Biochemist: The target is a thioredoxin domain-containing protein from Panicum, possibly just one domain of it: MGCCGSSAVDAEEHLDYSAGKVTIIPDLKCWERKLDEANELGQTVVVKFSATWCGPCRNAAPLFAELSLKHSDLVFVSIDVDELPELVTQFDIRATPTFIFMRDKKEIDKLVGGNQEDLQRKFDPYCQEK

The starting design is a 70-residue minibinder: PPDEIERLLREELEDRDYRIVRRRREDDGTRWYYVNVDDKNGRVLLIRFDPLSPNYREEIREEIREFLAQ

Here is the predicted structure of the unmutated complex.
């Protein structure tokens, strides 16, 4: 039974993940369990640190959801910086949105800001050499 | 007084468009200032501080300067 947050819609705020399979993480127990599950399956986890009052975070939410469908072998999660300040400290989050890429329970990449081209580039198999 | 943070923000962000988009006080007294800085990617700066810390002013200045250096 998954402890992690559900659905594409944050009932209290305007982060619209309805187009995809983004898991909203409500607490540390769920966070740790989600990382354990992903690690057991050898999956990379893409973490979006966000806030509902953050315009750039709202602007990036639909693309993040779309990417979750396009890259179904990856695990996409959203963390509200107001709900999980412990993780804000752990990952030294100083701005929102911030995207953390994790493998084997460790950070392997980081993108600060909601620039959609930069976000898409992280998933582009041909990278920006072209 | 509550406006010390606003004075620090103006001093450190003087040449940039910015807007305080949210102020929040936690039950433990922690204060969050969320600042939108118009720099390059629409980033929202997160400033969190303990008003009882004797060095909170310098900590906030350092945080803003590190943010701007990125």
């Amino acid at each position: 039974m998954g402890c992690c947050g559900s659905s594409a819609v944050d009932a209290e705020e305007h982060l619209d993940y309805s187009a995809g399979k983004v898991t909203i993480i409500p607490d540390l127990k769920c966070w740790e369990r989600k990382l354990d599950e992903a690690n057991e399956l050898g999956q990379t986890v893409v973490v979006k640190f966000s806030a509902t009052w953050c315009g750039p975070c709202r602007n990036a939410a639909p693309l993040f959801a779309e990417l979750s469908l396009k890259h179904s072998d990856l695990v996409f999660v959203s963390i509200d910086v107001d709900e999980l300040p412990e993780l804000v400290t752990q990952f030294d989050i100083r701005a929102t949105p911030t995207f953390i890429f994790m493998r084997d329970k460790k950070e392997i990449d980081k993108l600060v800001g909601g620039n959609q081209e930069d976000l898409q580039r992280k998933f582009d198999p041909y990278c920006q050499e072209k | 007084p509550p406006d010390e943070i606003e004075r620090l923000l103006r001093e450190e962000l003087e040449d940039r468009d910015y807007r305080i988009v949210r102020r929040r006080r936690e039950d433990d007294g922690t204060r969050w200032y969320y600042v939108n800085v118009d720099d390059k990617n629409g980033r929202v700066l997160l400033i969190r501080f303990d008003p009882l810390s004797p060095n909170y002013r310098e900590e906030i200045r350092e945080e803003i300067r590190e943010f701007l250096a990125q």

Where do they meet?

Structural biologist: Both the structures and the verdicts on binding are computed, not measured. The site is mostly loops. The binder's first two strands lie against target W53, D82 and P85. Binder V44 and L46 make backbone hydrogen bonds with target T96 and R94, while the binder loop around N41 reaches target V112 to G114. The binder's second helix meets target R94 and A95.

Biochemist: Taking the start as our working design, does R22→K + L46→G gain or lose predicted affinity?

Structural biologist: It loses affinity in the prediction. R22, on the first strand, packs against target W53, and L46, on the third, against target R94 and T96. The variant has no reliable docked position. Glycine removes a hydrophobic side chain and may loosen the strand, but this pair doesn't separate the two effects.

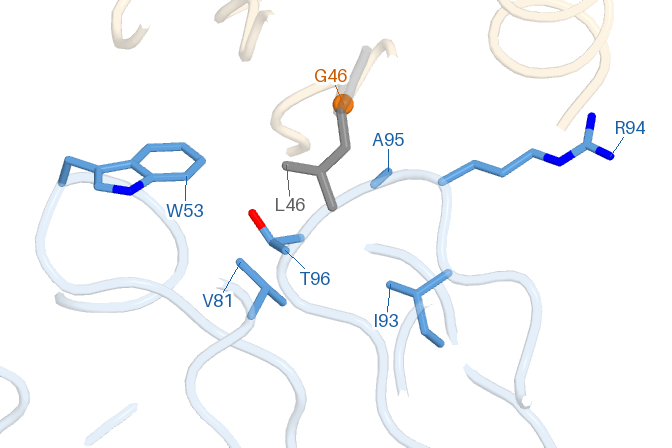
L46→G beside target W53, R94 and T96, with the old side chain gray, the new orange and target residues blue. The close-ups each come from a single predicted structure, whose polar contacts are dashed; the discussion ignores those that don't recur across predictions.

Biochemist: Is R24→M + Y34→F predicted to be a stronger or weaker binder?

Structural biologist: Neither, about on par. R24, on the first strand, has a salt bridge to target D82, and Y34, on the second, hydrogen-bonds to it. Methionine only grazes D82, and phenylalanine lacks the hydroxyl but still rests on target W53. Those two polar links seem dispensable.

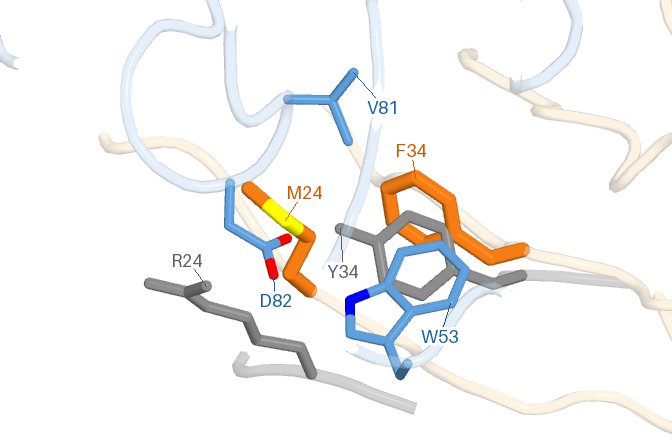
R24→M + Y34→F near target W53, V81 and D82.

Biochemist: What is the predicted consequence of W32→H?

Structural biologist: None. The second-strand tryptophan lies against target P85, whereas the smaller histidine makes no lasting contact. That packing apparently contributes little.

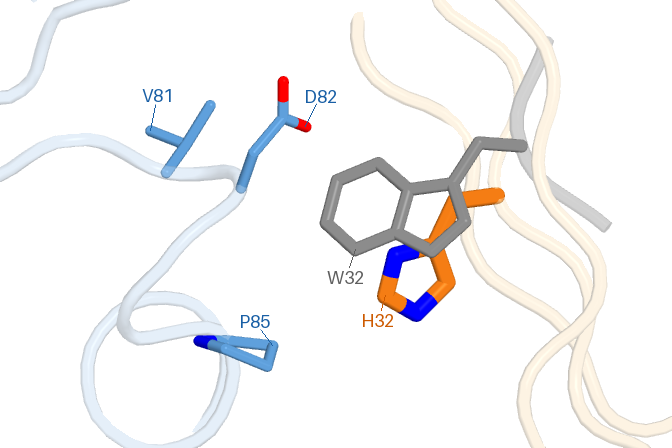
W32→H near target V81, D82 and P85.

Biochemist: Should I expect Y34→R + L45→E to boost binding?

Structural biologist: No, expect a large decline. Y34 contacts target W53 and D82, while L45, on the third strand, just brushes target R94 and A95. The variant can't be placed with confidence. Two charges replacing largely hydrophobic side chains could disturb the interface or the binder's own fold.

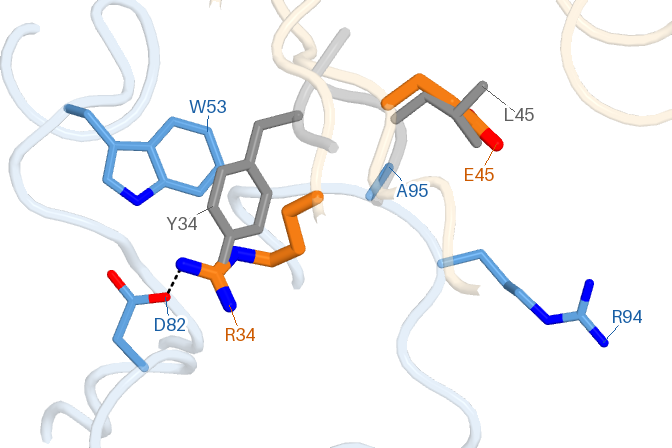
Y34→R + L45→E with target W53, D82, R94 and A95.

Biochemist: Does predicted affinity rise or fall with Y34→R + L46→S?

Structural biologist: It falls sharply in the model. The ring against target W53 and the leucine against target R94 and T96 both become polar, and no dependable complex emerges. Lost hydrophobic packing is a plausible cause, though I can't divide the blame.

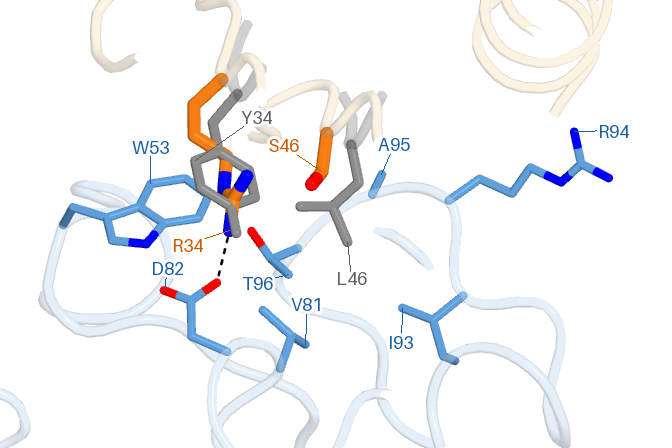
Y34→R + L46→S among target W53, D82, R94 and T96.

Biochemist: Would R22→A + L46→F bind more strongly or more weakly?

Structural biologist: Far more weakly, by the prediction. Alanine removes most of the side chain that covers target W53, and phenylalanine puts a rigid ring where leucine fits against target R94 and T96. The docking becomes uncertain, so lost packing and crowding are both only possibilities.

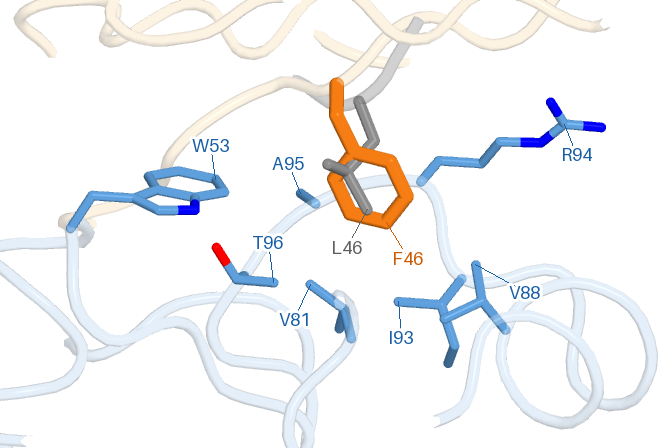
L46→F with target W53, V88, R94 and T96.

Biochemist: What's the forecast for R22→L + L46→Y?

Structural biologist: Decline. Again the residues touching target W53 and R94 change together, and the model finds no convincing arrangement. Smaller and larger replacements for L46 have both fared poorly, which suggests leucine's shape suits the spot, but each comes with a second substitution.

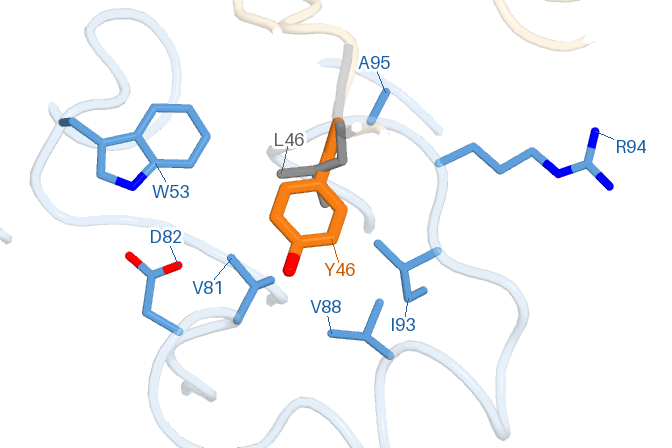
L46→Y with target W53, V88, I93 and R94.

Biochemist: Is a boost likely from V21→Y + Y34→V?

Structural biologist: No, expect no change. V21, on the first strand, packs against target W53, while tyrosine there only skims it. Valine at 34 gives up the hydrogen bond to target D82 but stays on W53. So position 34 seems to need hydrophobic contact more than an aromatic ring.

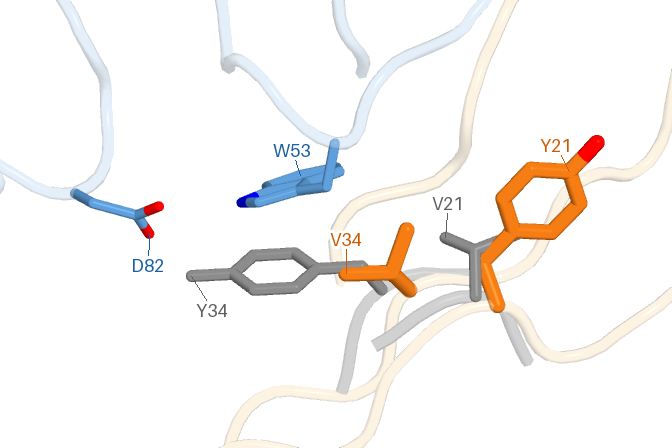
V21→Y + Y34→V beside target W53 and D82.

Biochemist: Is affinity gained or lost with R22→L + R43→N?

Structural biologist: The prediction is a loss. R22 lies on target W53, and R43, in the binder's loop, on target V112 and G113. With two long, charged side chains replaced by shorter, neutral ones, the binding mode is unresolved. Either substitution could be responsible.

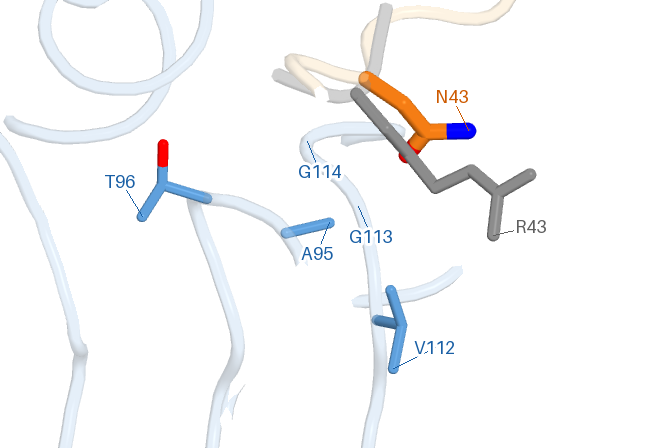
R43→N near target T96, V112, G113 and G114.

Biochemist: Is G42→D stronger or weaker than the working design?

Structural biologist: Far stronger, as predicted. The loop glycine hardly reaches target P56 and T96. Aspartate packs against target G114, takes over the backbone hydrogen bond to it from binder N41, and hydrogen-bonds to the backbone of target N115. A short carboxylate suits exposed backbone NH groups, and replacing glycine may also steady the loop.

Elsewhere, binder R43 and R24 gain hydrogen bonds to the backbones of target V112 and D82, respectively, and binder E63 settles against target R94. This becomes the working design.

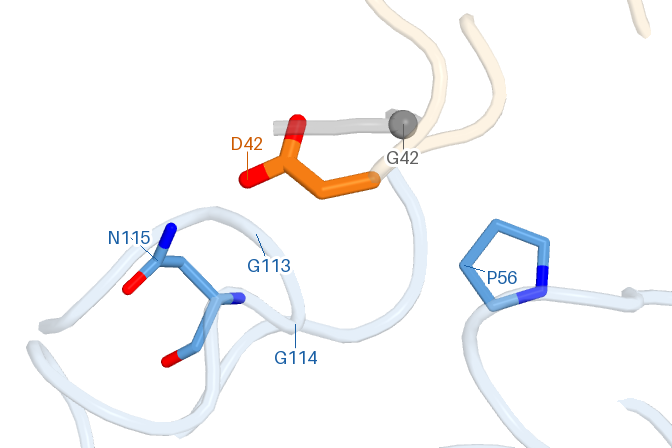
G42→D beside target P56, G113, G114 and N115.

Biochemist: Sum up the computed effect of R22→K.

Structural biologist: None. In the working design, R22 packs on target W53 and forms a salt bridge with target D82. Lysine, also long and positive, does both. That points toward L46→G as the cause of the earlier pair's decline, although the background differs. We keep arginine.

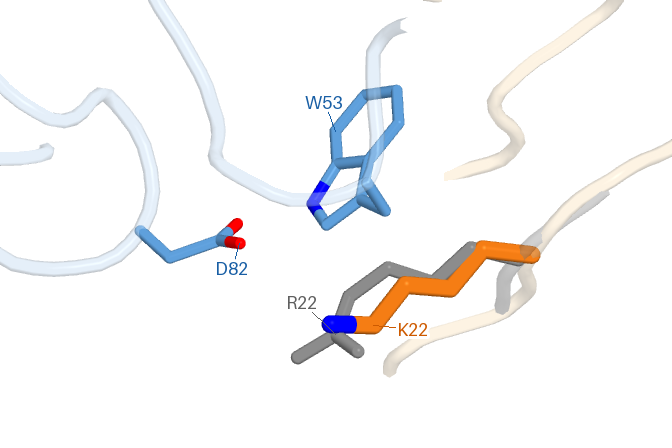
R22→K with target W53 and D82.

Biochemist: Should R22→K + Y34→F improve binding?

Structural biologist: No, expect about the same. Both positions stay on target W53 but lose their polar links to target D82, and binder V44 slips off W53. In exchange, F34 reaches target V81 and binder D42 packs against target N115. These shifts may cancel out.

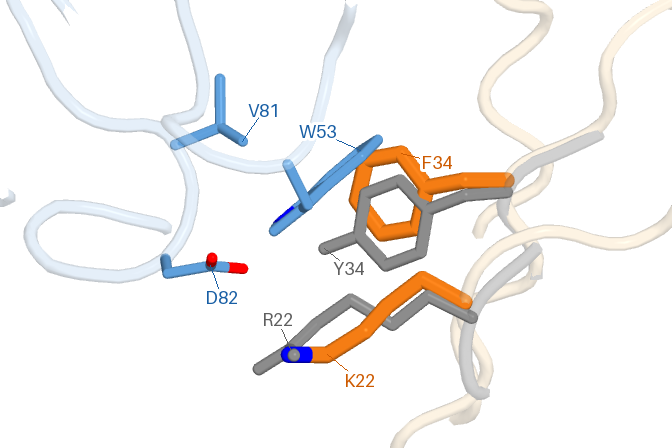
R22→K + Y34→F with target W53, V81 and D82.

Biochemist: Does E63→Q gain or lose affinity?

Structural biologist: Neither, according to the prediction. This second-helix glutamate packs against target R94. Glutamine, similar in size but neutral, keeps that contact and adds a hydrogen bond, while binder E66 ends up near the like-charged target D92. Position 63 doesn't appear to need its charge.

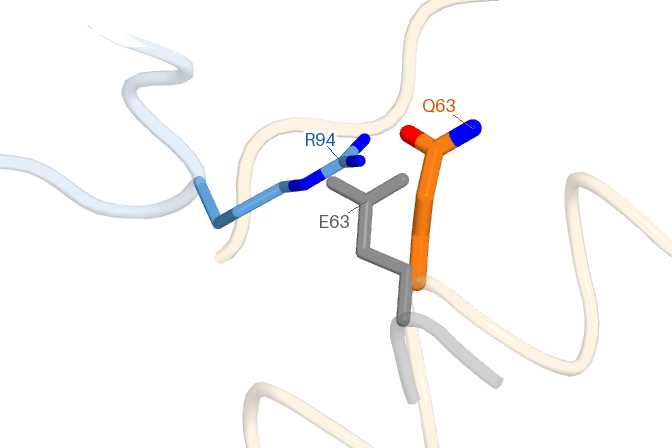
E63→Q next to target R94.

Biochemist: Is R24→M + E26→L a stronger or weaker binder?

Structural biologist: Stronger, in the model. On the first strand, R24 gives up its salt bridge and hydrogen bond with target D82, which methionine scarcely touches. E26 lies against target P85, but leucine has no consistent contact. Binder R48 trades its hydrogen bond with target T89 for a salt bridge with target D92, though it also nears the positive target R94. Binder Y34 loses its bond to D82, and V44 its packing on target W53.

With so much lost, the contacts don't readily explain the gain, and neither substitution can take sole credit. Both go into the working design.

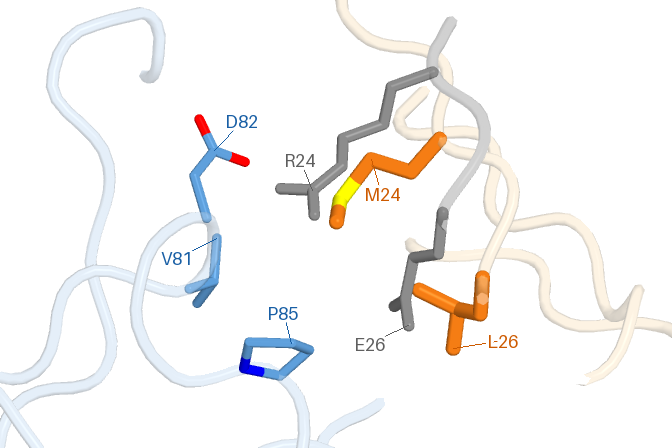
R24→M + E26→L near target V81, D82 and P85.

Biochemist: What verdict describes the prediction for Y34→F + E63→Q?

Structural biologist: Improvement. Y34 no longer bonds to target D82, so phenylalanine keeps the same packing on target W53 and V81 while shedding a hydroxyl that may have no partner. E63 by now has a salt bridge with target R94, and glutamine makes only glancing contact. Binder R48 gains a hydrogen bond to the backbone of target I93, and binder F67 packs against target A95.

Each substitution appears in earlier designs with no predicted gain, so the benefit may depend on the pairing or the new background. Both are carried forward.

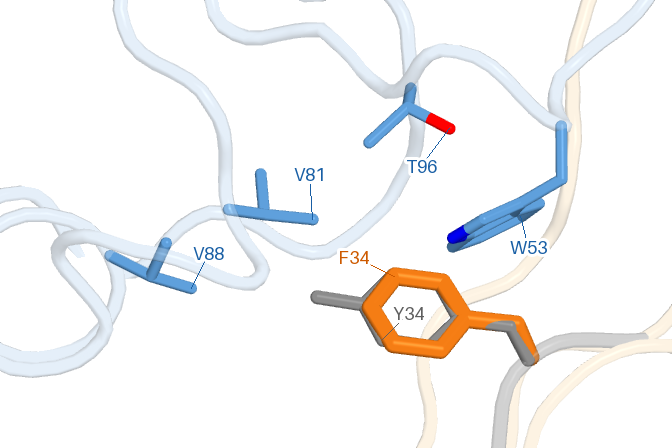
Y34→F among target W53, V81, V88 and T96.

Biochemist: Can I expect a boost from R22→K + N41→P?

Structural biologist: No, expect no change. Lysine preserves arginine's contacts with target W53 and D82, and binder M24 now rests on D82. In the loop, proline only brushes target P56, just as asparagine does, so that position seems to have little to gain or lose.

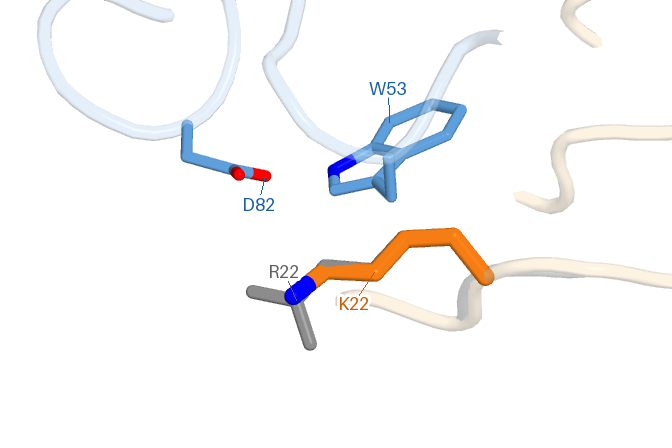
R22→K beside target W53 and D82.

Biochemist: Does E6→R + R22→K shift predicted affinity up or down?

Structural biologist: Neither way, in the prediction. Position 6, in the first helix, has no persistent target contact with either charge. Lysine again reproduces the packing on target W53 and the salt bridge to target D82.

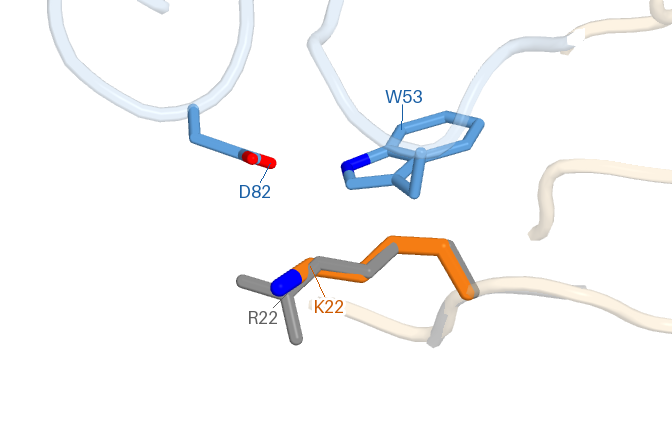
R22→K against target W53 and D82.

Biochemist: Is R43→Q stronger or weaker than the working design?

Structural biologist: It's predicted to be about level. Arginine packs on target V112 and G113 and hydrogen-bonds to the V112 backbone. Glutamine leaves V112, keeps G113 and picks up target A95, which binder F67 lets go. The positive charge therefore looks optional here, and the working design stands.

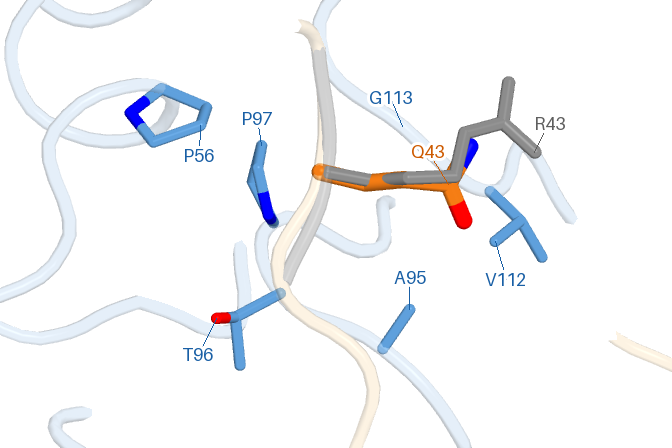
R43→Q near target A95, T96, V112 and G113.

Biochemist: Which design is best overall?

Structural biologist: The one carrying R24→M + E26→L + Y34→F + G42→D + E63→Q, which has a confidently modelled interface and is predicted to bind far better than the start: PPDEIERLLREELEDRDYRIVRRMRLDDGTRWYFVNVDDKNDRVLLIRFDPLSPNYREEIREQIREFLAQ

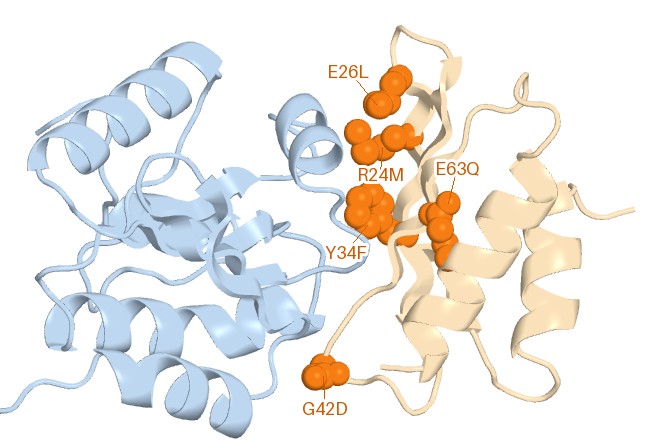
The final complex, with the target pale blue, the binder pale orange and side chains that differ from the start as orange spheres.

Biochemist: So what does this target want from a binder?

Structural biologist: The predictions favor pairing with its exposed backbone: binder V44 with target T96, L46 with target R94, and D42 with target G114. Aspartate at 42, which also packs against target N115, is the clearest single gain. Around target W53 they favor a hydrophobic residue at binder position 34, phenylalanine in the best design, and a long, positive arginine or lysine at 22 that also reaches target D82. Salt bridges from binder R48 to target D92 and binder E66 to target R94 complete the interface, though no substitution probes them.

Binder positions 6, 21, 32, 41 and 63 tolerate the replacements tried, 43 accepts glutamine, and 24 needs no salt bridge. The predictions argue against replacing L46 with something tiny, polar or aromatic, putting charges at 34 or 45, or shortening 22 to alanine or leucine. All those warnings come from paired substitutions, so the individual culprits remain uncertain.